Engineer: The target is a YwpF family protein from Virgibacillus, possibly just one domain of it, and the binder is a nanobody.

Target sequence: MKTFKLKGLRILEGSGEELLHHNIEMLDGLIINKEDDQDRWVLEVYTKRDQLPLLRRLQNERDEFMLEAVITKENNTPVVFISKIVNVNEMKENINVLFMGKIVDQRKSKIEALLETLIVDGYQGASLLKQFKKEINSQ

Starting nanobody: QVQLQESGGGLVQPGGSLRLSCAASGFTSPIDFARWYRQAPGEEREFVAFIIVDIGRTNYADSVKGRFTISRDNGKNTLYLQMNSLKPEDTAVYFCVAEDKSGVRSWGQGTQVTVSS

Here is the predicted structure of the unmutated complex.
């Protein structure tokens, strides 16, 4: 198990025929490499309550979605994950959210271009990421 | 057959302690994460505690933080909720929910906790 500081976070979501980027203003955040046999990472984020409607919707749908995370230093290249929300904890003024996911080992520009193409082709929700995974792993 | 079985509920006076257990059986993969919920009559289900089993990462509702502790045994097939400094407001049916690494999720049937003098 290895732990690193999160410096930036965005959620990528397909909405209609667009790819939306939701910037998450973090009060604090960390990322944990579980070093398990599924190569999964945990992202723990402390953020403002105004993010709650988005996070609850994503939690209730149990769907996977993409994250862009800046790890350790603010100027590092973002790492992209396919992830899901595993817990949302409401506090008086803030929320704590836990994501679990796997790294997408591709350049960010290629990831976004493929997602946009698939959205135009009519893929949505769970089918969008399912098809994205097929395209990434295609030989 | 996948099952979660809660036990350890009962009647306890305010200020007392209880330890709930949640025994998992029938899962073909290790338990990945788990949580406790509670529900009082006529109310919505309330989040209580969460754990990522293999790394021991936890999270708690504000109402129980500092009083309740979620944990697991070394075999990681039994989950616990240690409840200290119990209050009448903690009276509820407590449910364990777990998901294994393959995504199989199950709910327990619940155990009653009653805090009353």
């Amino acid at each position: 198990m290895k732990t690193f500081k999160l410096k930036g976070l965005r959620i990528l979501e397909g909405s209609g025929e667009e790819l939306l980027h939701h910037n998450i203003e973090m009060l604090d955040g960390l990322i944990i490499n579980k070093e398990d046999d599924q190569d999964r990472w945990v992202l723990e984020v402390y953020t403002k309550r105004d993010q709650l409607p988005l996070l609850r919707r994503l939690q209730n749908e149990r769907d996977e979605f993409m994250l862009e995370a800046v790890i350790t230093k603010e100027n590092n290249t973002p790492v992209v994950f396919i992830s899901k929300i595993v817990n949302v904890n409401e506090m008086k003024e803030n929320i704590n959210v836990l994501f679990m996911g796997k790294i997408v080992d591709q350049r960010k520009s290629k990831i976004e271009a493929l997602l946009e193409t698939l959205i135009v082709d009519g893929y949505q929700g769970a089918s969008l990421l399912k098809q994205f995974k097929k395209e990434i792993n295609s030989q | 057959q996948v099952q979660l079985q809660e036990s350890g509920g009962g009647l306890v006076q305010p200020g007392g302690s209880l330890r709930l257990s949640c025994a998992a059986s029938g899962f073909t993969s290790p338990i990945d994460f788990a949580r406790w919920y509670r529900q009082a009559p006529g109310e919505e289900r309330e989040f209580v505690a969460f754990i990522i089993v293999d790394i021991g990462r936890t999270n708690y509702a504000d109402s129980v933080k500092g009083r309740f502790t979620i944990s697991r045994d070394n075999g990681k097939n039994t989950l616990y909720l240690q409840m200290n400094s119990l209050k009448p407001e903690d009276t509820a049916v407590y449910f364990c929910v777990a998901e294994d690494k393959s995504g199989v999720r199950s709910w327990g049937q619940g155990t009653q906790v009653t805090v009353s003098s």

Where is the site?

Analyst: It spans target strands bearing hydrophobic residues such as Val42, Val86, Leu98 and Met100 among polar and charged ones, plus nearby loops. Numbering runs sequentially along each chain, without an antibody scheme. All structures and binding outcomes here are predictions, with no measurements behind them. Each variant is compared with the reference, the best design up to that point.

Engineer: The binder's Phe50, in CDR2, rests against target Val86, Asn87 and Leu98. Does leucine in place of Phe50 give the target a stronger partner?

Analyst: No, an equivalent one is predicted, so the reference stands. The binder docks differently, however, with Leu50 against target Ala113. The aromatic ring may help define the original pose.

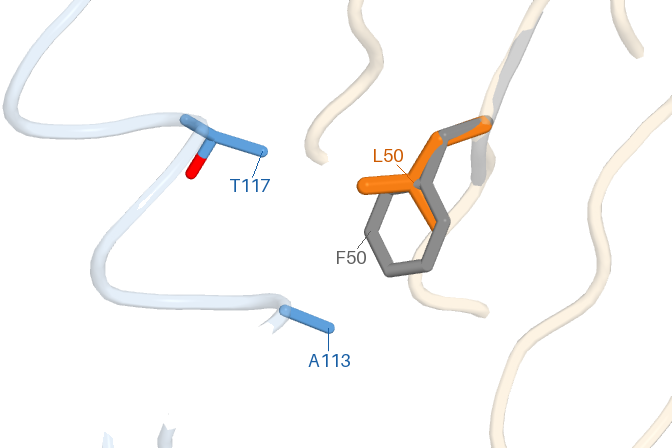
Leucine in place of Phe50 near target Ala113 and Thr117, binders superimposed, with the old side chain gray, the new orange and target residues blue. Here and below, any dashes link polar atoms that lie close in one sampled model; only those that persist from model to model count as bonds in the text.

Engineer: Binder Ile52, also in CDR2, touches target Val42 and Met100. With leucine in place of Ile52, is binding more or less avid?

Analyst: Far less avid, the prediction suggests, and no reliable pose emerges. Leucine is equally hydrophobic but branches farther from the backbone, so shape probably matters here.

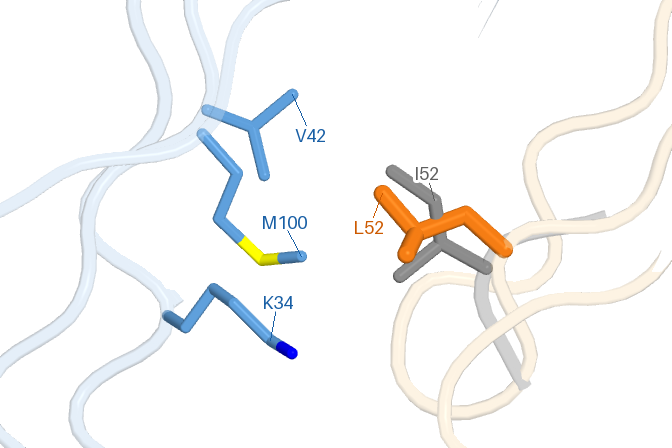
Leucine in place of Ile52, with target Lys34, Val42 and Met100.

Engineer: Binder Arg105, in CDR3, lies near target Arg62. What is the expected effect of glycine in place of Arg105?

Analyst: It is expected to enhance binding, and this variant becomes the reference. Gly105 makes no lasting target contact, so the gain plausibly comes from removing repulsion between two positive charges.

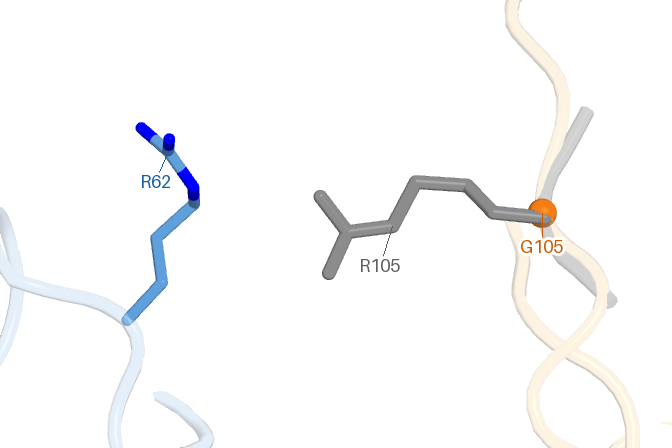
Glycine in place of Arg105, with target Arg62.

Engineer: Binder Ile55, in CDR2, leans on target Met1 and Lys34. Does valine in place of Ile55 make a stronger partner?

Analyst: No, a much weaker one is predicted, without a dependable pose. Valine is one carbon shorter and may not reach the nonpolar parts of those residues.

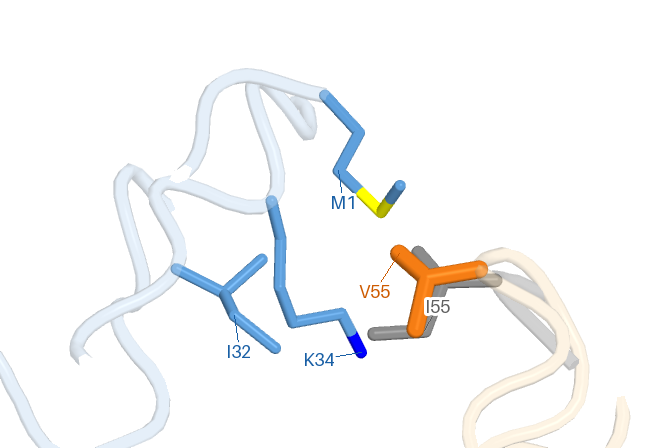
Valine in place of Ile55, with target Met1, Ile32 and Lys34.

Engineer: In this reference, binder Phe50 still meets target Val86, Asn87 and Leu98. How avid is binding with leucine in place of Phe50 alongside Gly105?

Analyst: Less avid, as modelled. The binder again shifts, putting Leu50 against target Ala113. That alternative arrangement matches the starting design but apparently cannot match the improved reference.

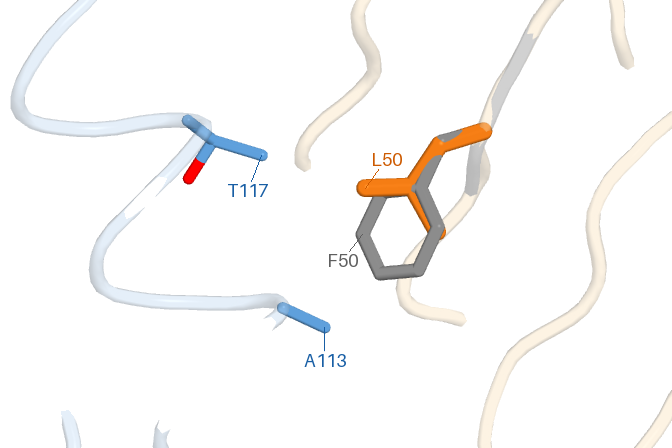
Leucine in place of Phe50, binders superimposed, with target Ala113 and Thr117.

Engineer: Binder Phe33, in CDR1, sits against target Val86. What should tyrosine in place of Phe33 do?

Analyst: It is expected to diminish binding sharply, leaving the docking uncertain. Tyrosine adds only a hydroxyl, which may lack room or a hydrogen-bond partner there.

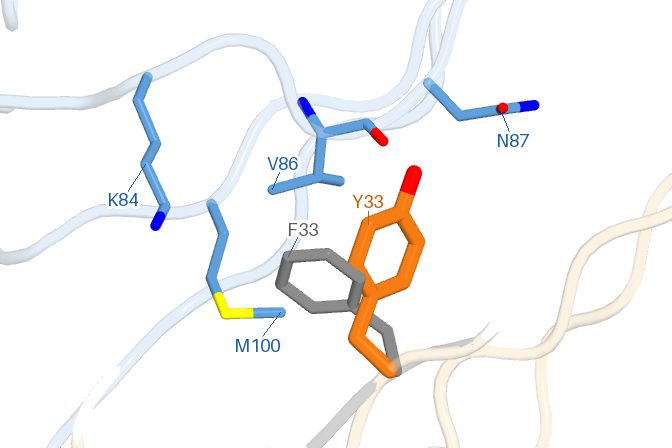
Tyrosine in place of Phe33, overlaid on the reference, with target Lys84, Val86, Asn87 and Met100.

Engineer: Returning to the binder's ring over target Val86, Asn87 and Leu98, does histidine in place of Phe50 give a stronger partner?

Analyst: No, a weaker one is predicted. The pose changes, with His50 touching target Ala113 and hydrogen-bonding to Thr117. Since both leucine and histidine relocate the binder, the original patch seems to need a large, nonpolar ring.

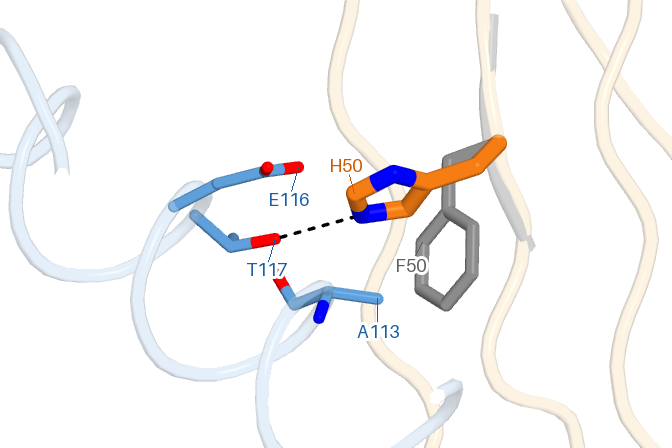
Histidine in place of Phe50, binders superimposed, with target Ala113, Glu116 and Thr117.

Engineer: Binder Glu99, in CDR3, forms a salt bridge with target Lys84. With valine in place of Glu99, is binding more or less avid?

Analyst: Much less avid, by prediction, with no convincing complex. Valine cannot pair with lysine's charge, which suggests that this bridge anchors the binder.

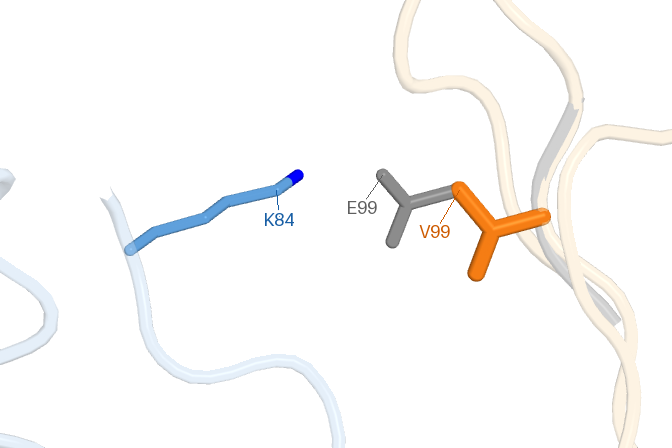
Valine in place of Glu99, overlaid on the reference, with target Lys84.

Engineer: Binder Asp32, in CDR1, makes salt bridges to target Lys34 and Arg40. What is expected from asparagine in place of Asp32?

Analyst: Binding is expected to fall steeply, and the pose becomes unreliable. Asparagine has nearly the same shape but is neutral, so the negative charge is probably essential between these two positive residues.

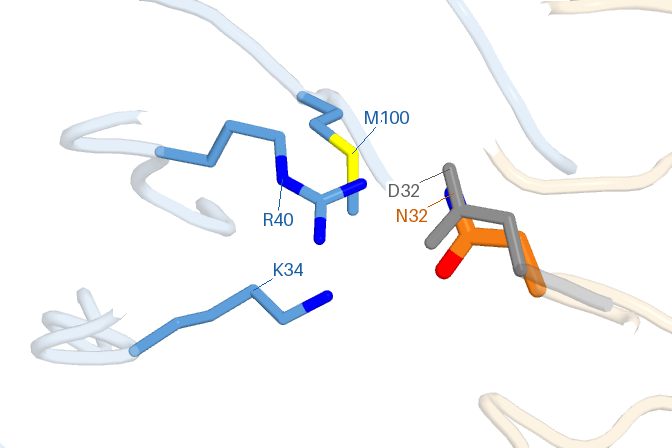
Asparagine in place of Asp32, with target Lys34, Arg40 and Met100.

Engineer: Binder Ile52 still contacts target Val42 and Met100. With Gly105 present, does leucine in place of Ile52 make a stronger partner?

Analyst: No, a far weaker one is predicted, again with no settled pose. Relieving repulsion elsewhere does not appear to compensate for the altered shape.

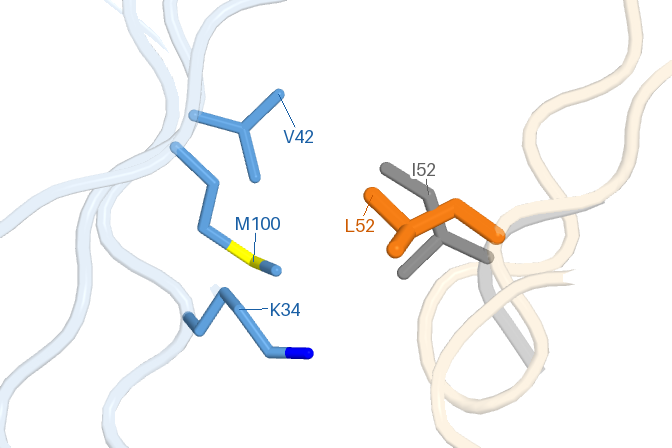
Leucine in place of Ile52 in the Gly105 design, with target Lys34, Val42 and Met100.

Engineer: Binder Arg35, in CDR1, hydrogen-bonds to target Asn87 and the backbone of Val86. How avid is binding with glutamine in place of Arg35?

Analyst: More avid, as modelled, and this becomes the reference. Gln35 keeps both interactions, while binder Phe33 gains contact with target Lys84 and binder Asn59 bonds to Asn87. A smaller, neutral side chain may let the surfaces settle closer.

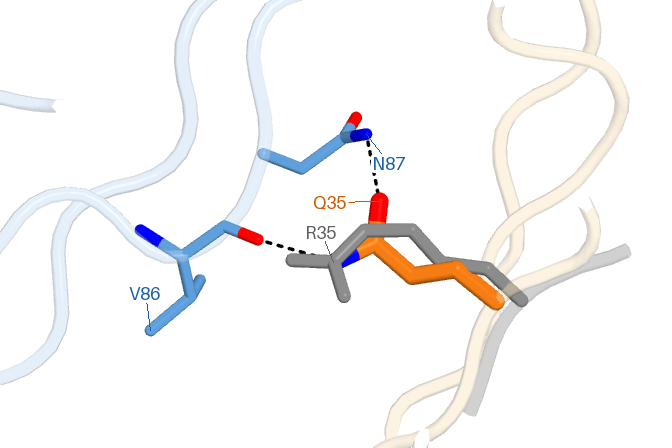
Glutamine in place of Arg35, with target Val86 and Asn87.

Engineer: What is the expected effect of glutamate in place of Ile52, the binder residue against target Val42 and Met100?

Analyst: It is expected to diminish binding. Glu52 trades that packing for a salt bridge with target Lys34. Binder Asp32 and Ile55 pick up Met100 and Val42 respectively, but Phe33 loses target Lys84 and Asn59 loses Asn89. The bridge may preserve a pose, which leucine cannot, without making up for isoleucine's fit.

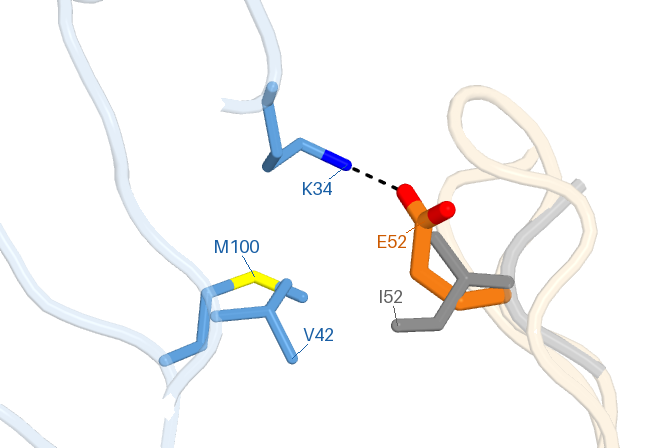
Glutamate in place of Ile52, with target Lys34, Val42 and Met100.

Engineer: Binder Lys101, in CDR3, hydrogen-bonds through its backbone to target Gln38 and lies near the like-charged Arg40. Does tyrosine in place of Lys101 give a stronger partner?

Analyst: No, a comparable one is predicted, so the reference stays. Tyr101 keeps the backbone bond and rests against Arg40. Removing a like charge evidently does not always help, and the contacts do not explain why.

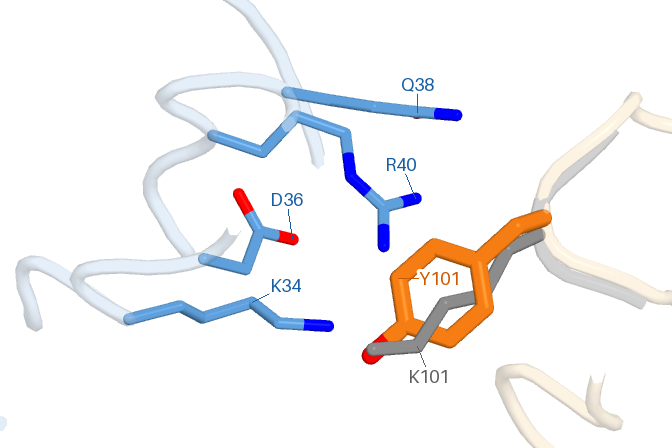
Tyrosine in place of Lys101, with target Lys34, Asp36, Gln38 and Arg40.

Engineer: At that same spot beside target Gln38 and Arg40, is binding more or less avid with arginine in place of Lys101?

Analyst: Apparently neither; predicted binding looks unchanged, and lysine stays. Arg101 loses the Gln38 bond, gains a salt bridge with target Asp37 and remains near Arg40, while binder Ile55 picks up target Ile32. This position seems tolerant of different side chains.

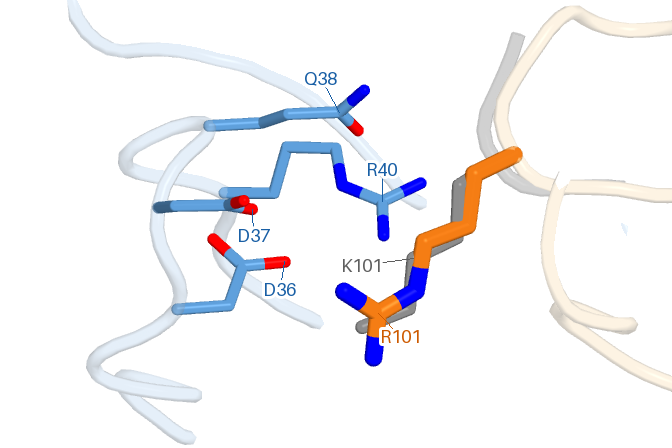
Arginine in place of Lys101, with target Asp36, Asp37, Gln38 and Arg40.

Engineer: Binder Asp32 still bridges target Lys34 and Arg40. What should glutamate in place of Asp32 do?

Analyst: It is expected to weaken binding. Glu32 keeps both bridges and touches target Met100, but approaches the negative Asp36. Binder Gln35 loses its bonds to Val86 and Asn87, and Phe33 trades Lys84 for Met100. The longer side chain probably nudges CDR1 out of place, so length matters as well as charge.

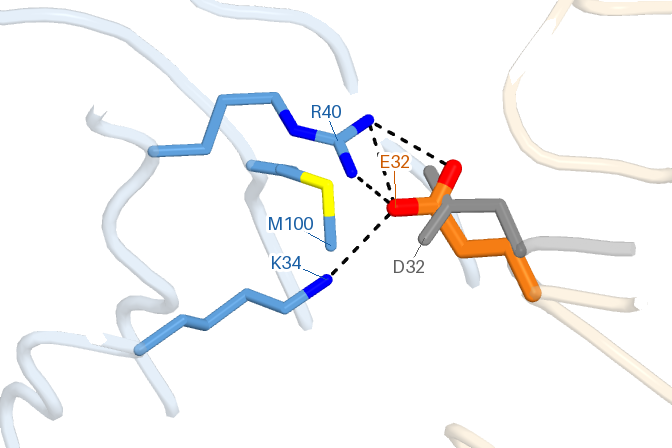
Glutamate in place of Asp32, with target Lys34, Arg40 and Met100.

Engineer: Binder Asp54, in CDR2, pairs with target Lys34 but sits near the like-charged Asp36. Does isoleucine in place of Asp54 make a stronger partner?

Analyst: No, a much weaker one is predicted, with no trustworthy pose. The salt bridge likely outweighs the repulsion, though a bulky, branched residue could also distort the loop.

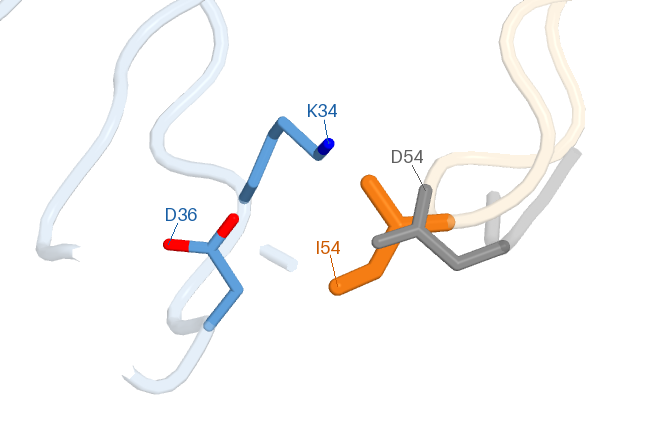
Isoleucine in place of Asp54, overlaid on the reference, with target Lys34 and Asp36.

Engineer: Binder Asn59, in CDR2, hydrogen-bonds to target Asn87 and Asn89 and lies against the latter. How avid is binding with aspartate in place of Asn59?

Analyst: More avid, the prediction suggests, making this the reference. Asp59 keeps its hold on Asn89 and exchanges Asn87 for Asn96. A carboxylate may accept stronger hydrogen bonds from these amides.

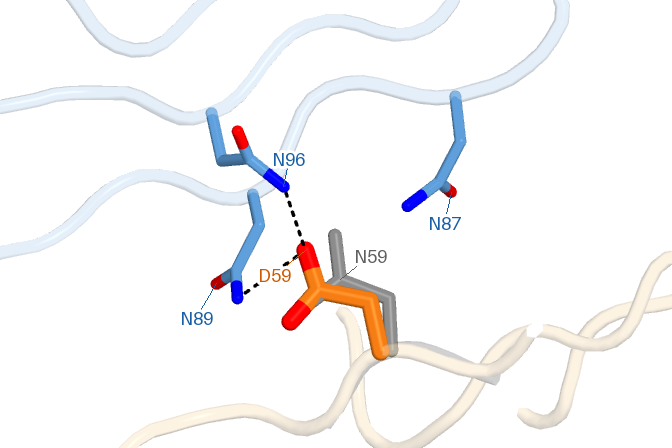
Aspartate in place of Asn59, with target Asn87, Asn89 and Asn96.

Engineer: Binder Arg57, in CDR2, forms a salt bridge with target Glu44. What is the expected effect of lysine in place of Arg57?

Analyst: It is expected to have essentially no effect, so arginine stays. Lys57 retains the bridge and adds contact with target Leu98. Either positive side chain seems to serve.

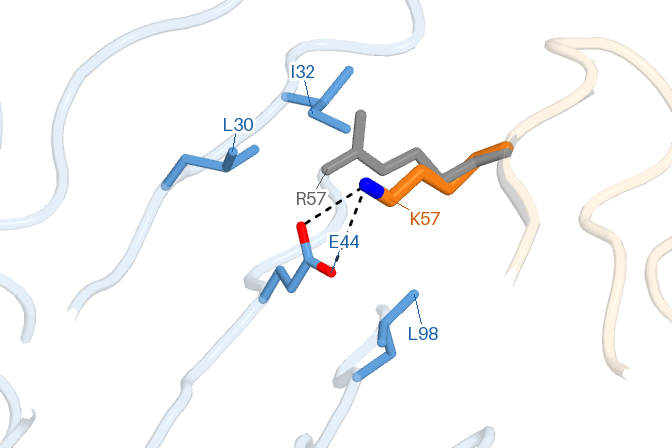
Lysine in place of Arg57, with target Leu30, Ile32, Glu44 and Leu98.

Engineer: Which design is best overall?

Analyst: The one carrying three mutations: glycine in place of Arg105, glutamine in place of Arg35 and aspartate in place of Asn59. Its predicted binding is far better than the starting design's, and its interface is modelled with confidence.

Final nanobody: QVQLQESGGGLVQPGGSLRLSCAASGFTSPIDFAQWYRQAPGEEREFVAFIIVDIGRTDYADSVKGRFTISRDNGKNTLYLQMNSLKPEDTAVYFCVAEDKSGVGSWGQGTQVTVSS

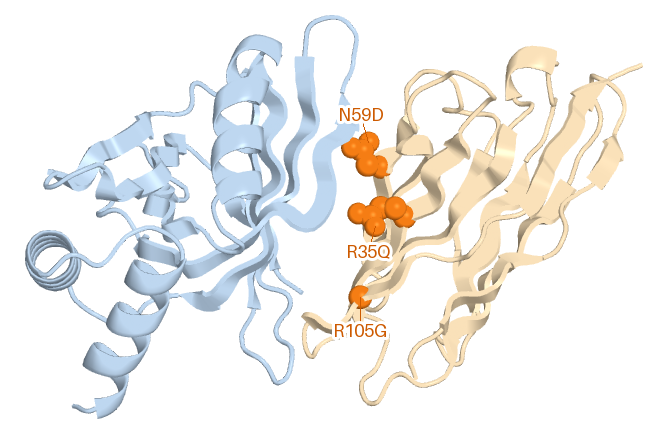
The whole final complex, with the target pale blue, the binder pale orange and side chains that differ from the start as orange spheres.

Engineer: So what does this target want from a binder?

Analyst: The predictions favor closely fitted hydrophobic residues: binder Phe33 and Phe50 around target Val86, Ile52 against Val42 and Met100, and Ile55 against Met1 and Lys34. They also favor complementary charges, with binder Asp32 meeting target Lys34 and Arg40, Asp54 meeting Lys34, Glu99 meeting Lys84, and a positive residue at 57 meeting Glu44. Binder Gln35 suits the backbone of target Val86, Asp59 suits Asn89 and Asn96, and position 101 is forgiving. They argue against neutralizing the binder's salt-bridging acids, lengthening Asp32, keeping arginine at 105 near target Arg62, or reshaping those hydrophobic side chains, even conservatively.